# Mutating a minibinder against a STAS/SEC14 domain-containing protein

The target was a STAS/SEC14 domain-containing protein from the PVC group.

Target sequence: MRVTYNEEQRFIETSIIGLLDMEAVERGLVEMNTVMDRYDCRQVLYDLTQAELGLETHEIYFIPKLLKESGNMIVKRAVIFSPDDEQDMAFFETVAANQGLTVQIFTERKAALDWLLA

Starting binder sequence: QKNSKIIKLLNTEFAKLFLALMKKNPDEDFSDDFDDFFELLEKNPELYEEFQRLKKLKDNLTEEERELFKKAFNEFLRDYQEFRKKEKERKKQ

Modelled complex:
């Protein structure tokens, strides 16, 4: 998991390379809470285009609930995904919206940033 | 004191079973009603044994716990229906 902070545009970029299973999601959540506090920033771009999604559909269903339980509903998350993961990511987006999270999914970085920074 | 851990576990296991059924029956219509889930299982006998195990655990819940389970599982069914509807709309574009 690689994390950078863009000072000019004030967003955190998180790139995940390799296996993203439920254990990696849980650890990444703890780390991201620390990073968001460090930079006082609640705008995050997730780049999952090089991630291998090792998540079963039931695990995907419960990730939004985990995010909600971790306590910061004001985090805005743009998620860039590989087209091969479209169904999993669409399910995630639907559940996240119904949990009241601010999340959108994208296949292109420019669209993701346009939405995140608007 | 509520036993939220057992309810969460059961909802996870029932969600897994439901998703396995939908994978085998991708065009099947379903209701938000838990009882119609049983009819889908009759078409998939390999999953029926796991359903019976989970049903025994669900039936051992108190009345209050069963209502919390049903509420959480009905929420899952509604979210899945909404996802299926959005997927159909996306594929039309």
């Amino acid at each position: 998991m690689r994390v950078t902070y863009n000072e000019e545009q004030r967003f955190i970029e998180t790139s995940i390379i390799g296996l993203l299973d439920m254990e990696a999601v849980e650890r990444g959540l703890v780390e991201m809470n620390t990073v968001m506090d460090r930079y006082d920033c609640r705008q995050v771009l997730y780049d999952l285009t090089q991630a291998e999604l090792g998540l079963e559909t039931h695990e995907i269903y419960f990730i939004p609930k985990l995010l909600k339980e971790s306590g910061n509903m004001i985090v805005k998350r743009a998620v860039i995904f590989s087209p091969d993961d479209e169904q999993d990511m669409a399910f995630f987006e639907t559940v996240a919206a119904n949990q009241g999270l601010t999340v959108q999914i994208f296949t292109e970085r420019k669209a993701a940033l346009d939405w995140l920074l608007a | 004191q509520k036993n939220s851990k057992i309810i969460k576990l059961l909802n996870t296991e029932f969600a897994k079973l439901f998703l396995a059924l939908m994978k085998k029956n991708p065009d099947e219509d379903f209701s938000d009603d838990f009882d119609d889930f049983f009819e889908l299982l009759e078409k998939n006998p390999e999953l029926y044994e796991e359903f019976q195990r989970l049903k025994k655990l669900k039936d051992n819940l108190t009345e209050e716990e069963r209502e919390l389970f049903k509420k959480a599982f009905n929420e899952f069914l509604r979210d899945y229906q909404e996802f299926r509807k959005k997927e159909k709309e996306r594929k039309k574009q």

The structures here were computed rather than measured, so every effect on binding is a prediction.

## Design 1: F83I

F83, on the binder's helix 5, lay against target residues A90, F91 and T94. In the F83I variant, the predicted interaction with the target was weakened, and the starting design remained the reference. The variant could not be placed reliably on the target. Isoleucine is smaller and branches close to the backbone, so it may cover this largely nonpolar patch less well than a flat ring.

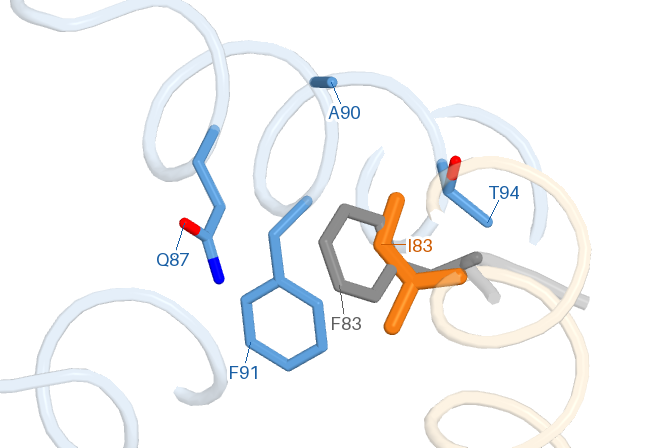
F83I beside target Q87, A90, F91 and T94, with the old side chain in gray, the new one in orange and target residues in blue. Dashes in these pictures mark polar contacts in a single prediction; only those that persist from model to model count as bonds in the text.

## Design 2: F76W

The binder's F76, also on helix 5, rested on target Y61. When F76W was introduced, the modelled complex was much weaker, and the mutation was dropped. No dependable binding geometry emerged. Tryptophan is still aromatic, but its larger double ring may not fit the space beside Y61.

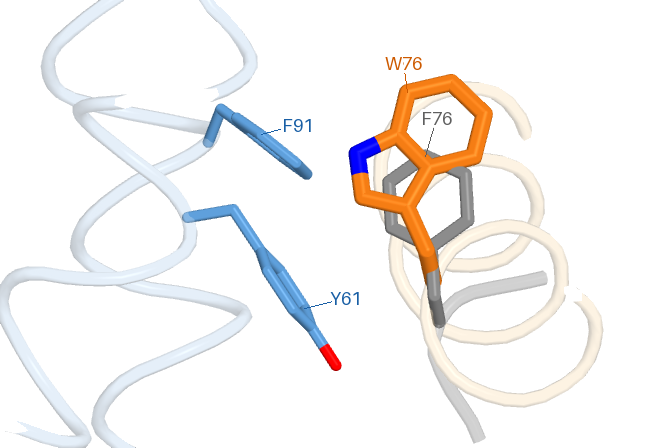
F76W with target Y61 and F91.

## Design 3: E82L

Binder E82, on helix 5, leaned on target T94 and hydrogen-bonded to N98. Compared with the reference, E82L was predicted to reduce affinity and was not kept. Its position on the target was uncertain, but leucine's side chain cannot form hydrogen bonds, so leaving the N98 amide without this partner is a plausible cost.

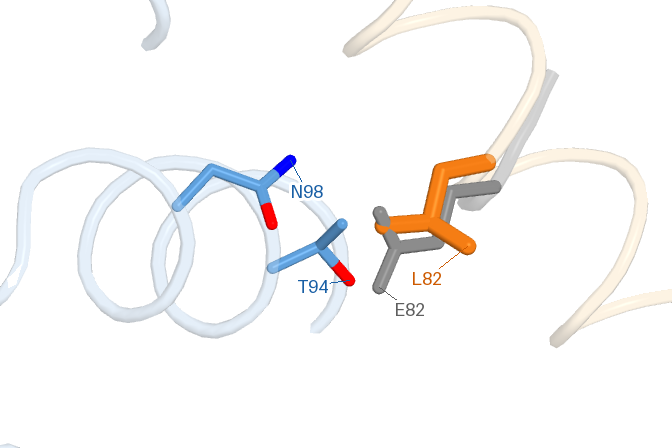
E82L with target T94 and N98.

## Design 4: F30K

F30, on the binder's helix 2, made no lasting contact with the target. Bearing F30K, the binder was predicted to bind with about the same strength, and the reference stood. The lysine also stayed clear of the interface, which probably explains why such a drastic change in chemistry mattered so little.

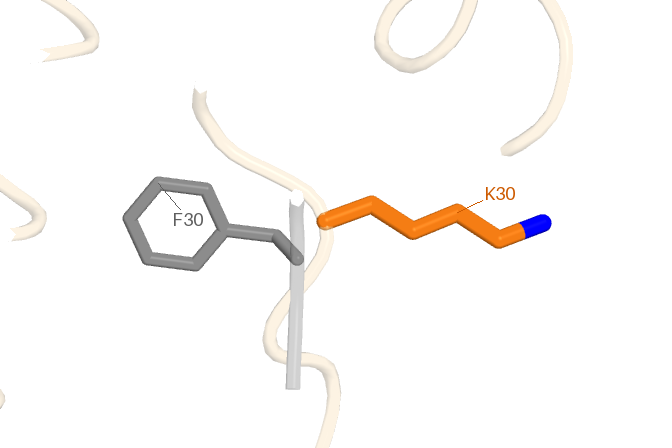
F30K, with no target residue near enough to be drawn.

## Design 5: L19F

L19, on the binder's helix 1, sat against target T57 and H58. Against the reference, the L19F variant won on predicted affinity and became the new reference. Phenylalanine kept the same neighbors, and binder D79 gained a hydrogen bond to target Y61. The ring probably offered T57 and H58 a broader surface, and may have settled the binder so that helix 5 also fitted better.

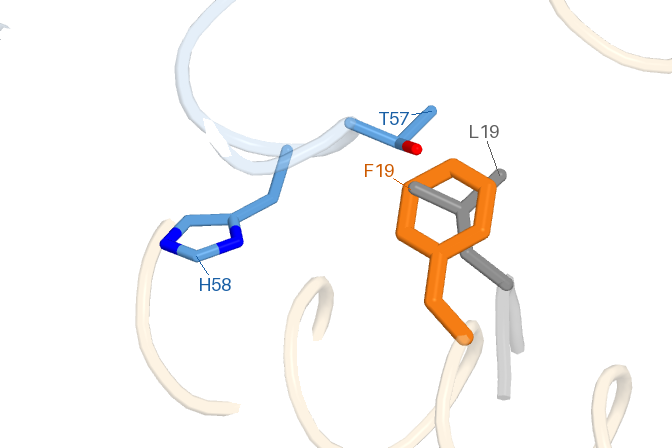
L19F with target T57 and H58.

## Design 6: T12K and E28V

In the reference, binder T12 on helix 1 only grazed target H58 and F62, while E28 on helix 2 had no consistent target contact. In the T12K/E28V variant, the computed interaction was strengthened, and both mutations were carried forward.

K12 lay against F62, while V28 stayed off the interface. Elsewhere, binder Y80 lost its contact with target F91. Lysine's long hydrocarbon stem may reach the F62 ring better than threonine can, but the two mutations were not tested apart, so neither can take the credit.

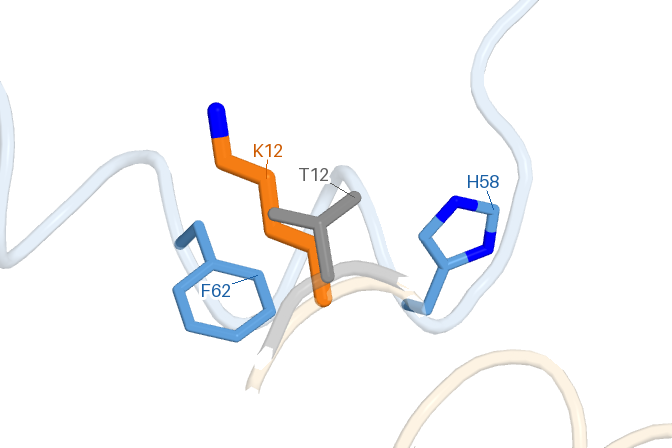
T12K with target H58 and F62.

## Design 7: F76K

Binder F76 was still resting on target Y61, with a backbone hydrogen bond to it as well. When F76K was introduced, the predicted complex was far weaker, and the reference was retained. The variant had no trustworthy placement. Lysine probably suffered both from lacking the ring and from bringing a charge into an aromatic contact.

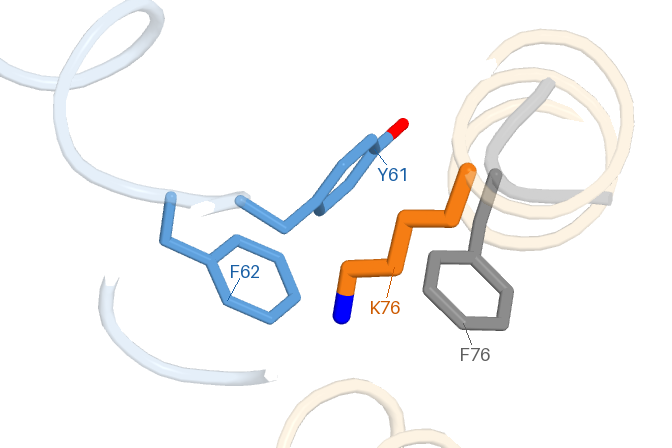
F76K with target Y61 and F62, the variant laid onto the earlier design's pose.

## Design 8: Y80G and F83L

On the binder's helix 5, Y80 just brushed target F91, and F83 lay against A90 and F91. Compared with the reference, Y80G with F83L was predicted to reduce affinity sharply, and both were discarded. How this variant would sit on the target was unresolved. The pair removed the aromatic rings facing F91, and glycine also tends to destabilize a helix. Either effect could have contributed.

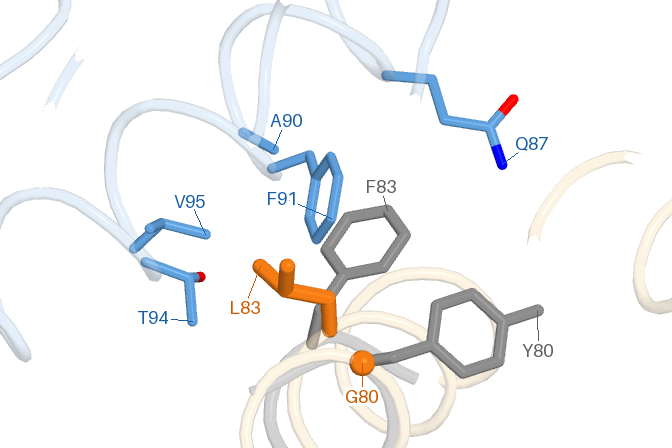
F83L and Y80G with target Q87, A90, F91, T94 and V95, the variant laid onto the earlier design's pose.

## Design 9: E82Q

Binder E82 still touched target T94 and hydrogen-bonded to N98. Bearing E82Q, the binder was expected to bind with essentially unchanged strength, and the reference stayed as it was. Glutamine reproduced both interactions. Taken with E82L, this suggested that the position needed a polar, hydrogen-bonding tip, with the negative charge being dispensable.

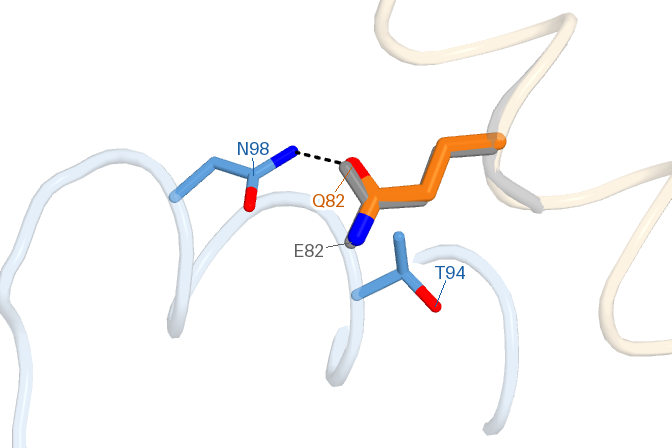
E82Q with target T94 and N98.

## Design 10: F83I

F83I was now made in the current reference, where binder F83 contacted target A90 and F91. Against that reference, the variant lost on predicted affinity and was set aside.

This time the contacts could be read: I83 touched F91, T94 and V95, but not A90. Hydrogen bonds were lost from binder E75 to target Q99, from the F76 backbone to Y61, and from D79 to N98. Isoleucine may have seated helix 5 differently, at the expense of polar contacts further along it.

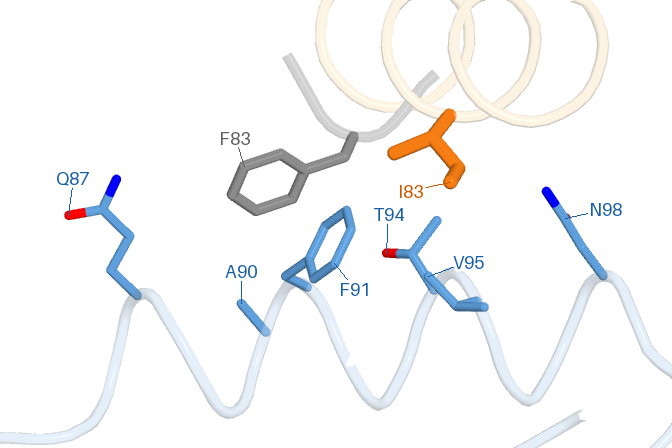
F83I with target Q87, A90, F91, T94, V95 and N98.

## Design 11: D29A

D29, on the binder's helix 2, had no persistent contact with the target. In the D29A variant, the modelled interaction was strengthened, making this the new reference. A29 did not engage the target either, although binder Y80 regained its contact with target F91. Alanine favors helices more than aspartate does and might have steadied the fold, but the local contacts do not explain the gain.

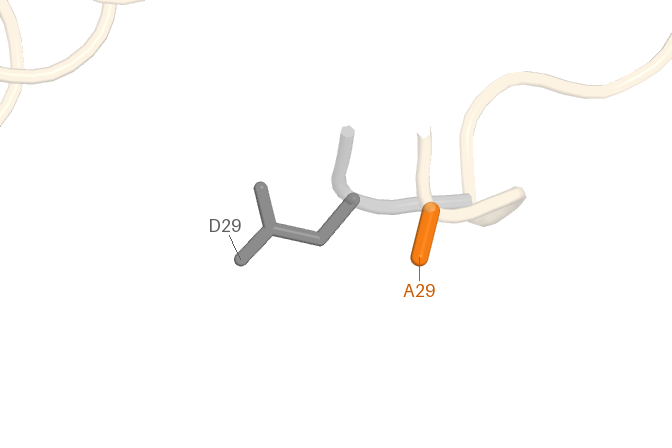
D29A, with the old binder laid onto the new pose and no target residue near enough to be drawn.

## Design 12: F76S and E87R

Binder F76 met target Y61 through packing and a backbone hydrogen bond, while E87, further along helix 5, skimmed target Q87 and A90. When F76S and E87R were introduced, the computed complex was much weaker, and neither was kept. No reliable arrangement of the complex was found. Small, polar serine would cover Y61 poorly, consistent with the earlier sensitivity of position 76, though the charge reversal at 87 may share the blame.

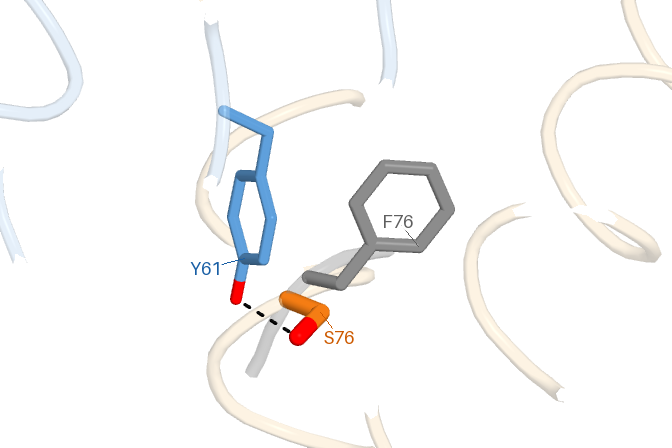
F76S with target Y61.

## Design 13: K16Y and Y80M

Binder K16, on helix 1, lay along target H58, and Y80 touched target F91. Compared with the reference, K16Y with Y80M was predicted to reduce affinity greatly, so the pair was dropped.

Y16 still met H58, and M80 reached both Y61 and F91. However, binder F19 lost contact with target F91, E82 with T94, and F83 with A90. The new side chains may have been accommodated only by disturbing the surrounding fit; which was responsible is unknown.

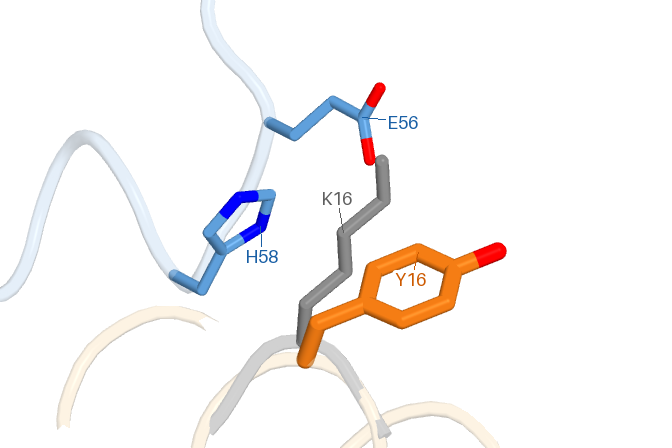
K16Y with target E56 and H58.

## Design 14: F76A

Binder F76 retained its packing and backbone hydrogen bond with target Y61. Bearing F76A, the binder was predicted to bind less strongly, and the reference was unchanged.

A76 still touched Y61. Binder F19 now reached Y61 too, and E87 hydrogen-bonded to target Q87. Against that, binder D79 lost its hydrogen bond to Y61, Y80 its contact with F91, and R90 its salt bridge with E86. The interface apparently rearranged around the missing ring without fully compensating. A small nonpolar group seemed easier to accommodate here than tryptophan's bulk or lysine's charge.

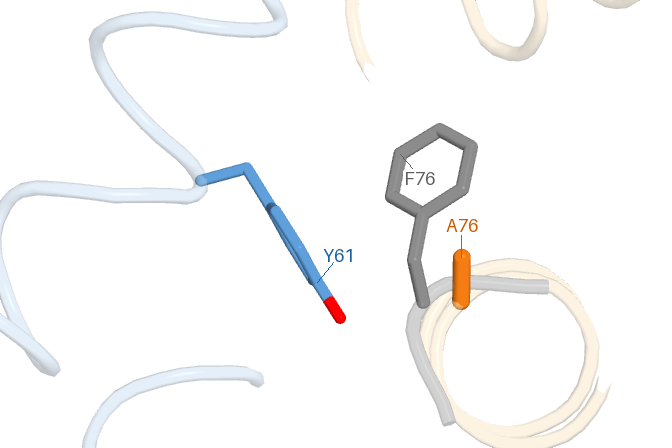
F76A with target Y61.

## Design 15: A15V

A15, on the binder's helix 1, touched target F62. Against the reference, the A15V variant won on predicted affinity and replaced it. Valine kept the F62 contact and also reached H58. Its extra methyl groups probably filled space between these target rings that alanine had left open.

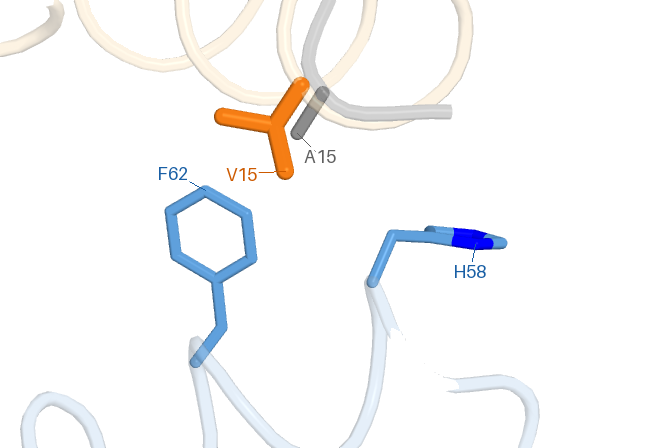
A15V with target H58 and F62.

## Design 16: K12F and F38L

Binder K12 lay against target F62, while F38, on helix 3, made no sustained target contact. In the K12F/F38L variant, the predicted interaction was strengthened, and both mutations were kept.

F12 contacted H58 as well as F62, and L38 remained away from the target. An aromatic ring plausibly suits these neighbors better than a flexible, charged chain, although an indirect contribution from F38L cannot be excluded.

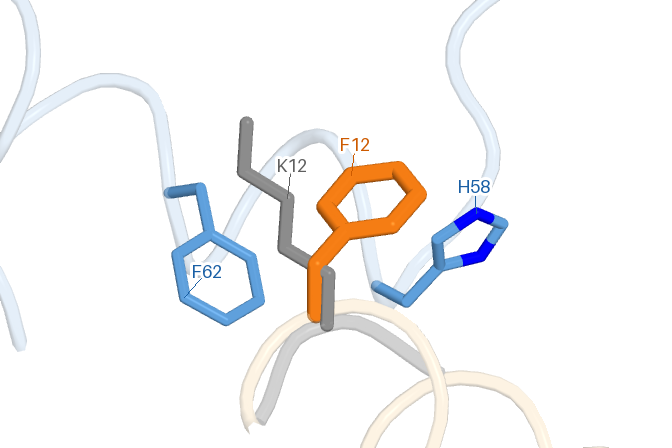
K12F with target H58 and F62.

## The final design and what the target favors

Design 16 was the best overall, predicted to bind far more strongly than the start and with a confidently modelled interface. It carried T12F (by way of lysine), A15V, L19F, E28V, D29A and F38L.

Final binder sequence: QKNSKIIKLLNFEFVKLFFALMKKNPDVAFSDDFDDFLELLEKNPELYEEFQRLKKLKDNLTEEERELFKKAFNEFLRDYQEFRKKEKERKKQ

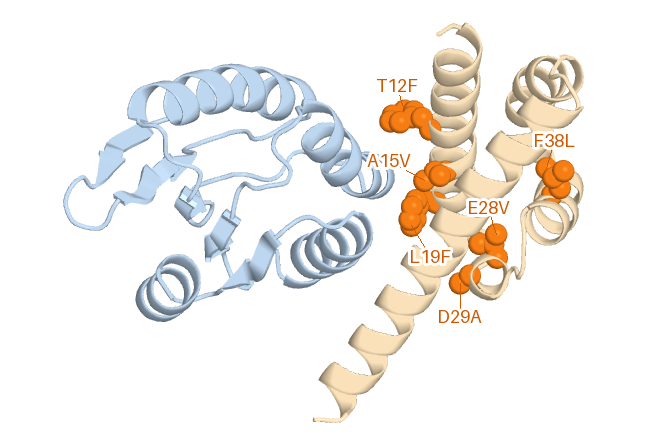
The final complex, with the target in pale blue, the binder in pale orange and side chains that differ from the start as orange spheres.

Binder helices 1 and 5 carried the interface. On helix 1, the predictions favored fuller nonpolar side chains: F12 and V15 against target H58 and F62, and F19 against T57, H58 and F91. The evidence was cleanest at 15 and 19, each changed alone. Away from the interface, alanine was favored at 29 for unclear reasons.

On helix 5, the predictions favored keeping phenylalanine at 76, against target Y61, and at 83, against A90, F91 and T94. Tyrosine at 80, beside F91, also looked worth keeping, though it was only replaced alongside other mutations. Position 82 favored a hydrogen-bonding partner for N98, either glutamate or glutamine.

Around this core, binder K8, E75 and R90 formed salt bridges with target E69, K65 and E86, respectively, and D79 hydrogen-bonded to Y61 and N98, although none of these binder positions was varied. The predictions argued against larger, smaller or charged replacements at 76, aliphatic ones at 83, and a purely nonpolar side chain at 82.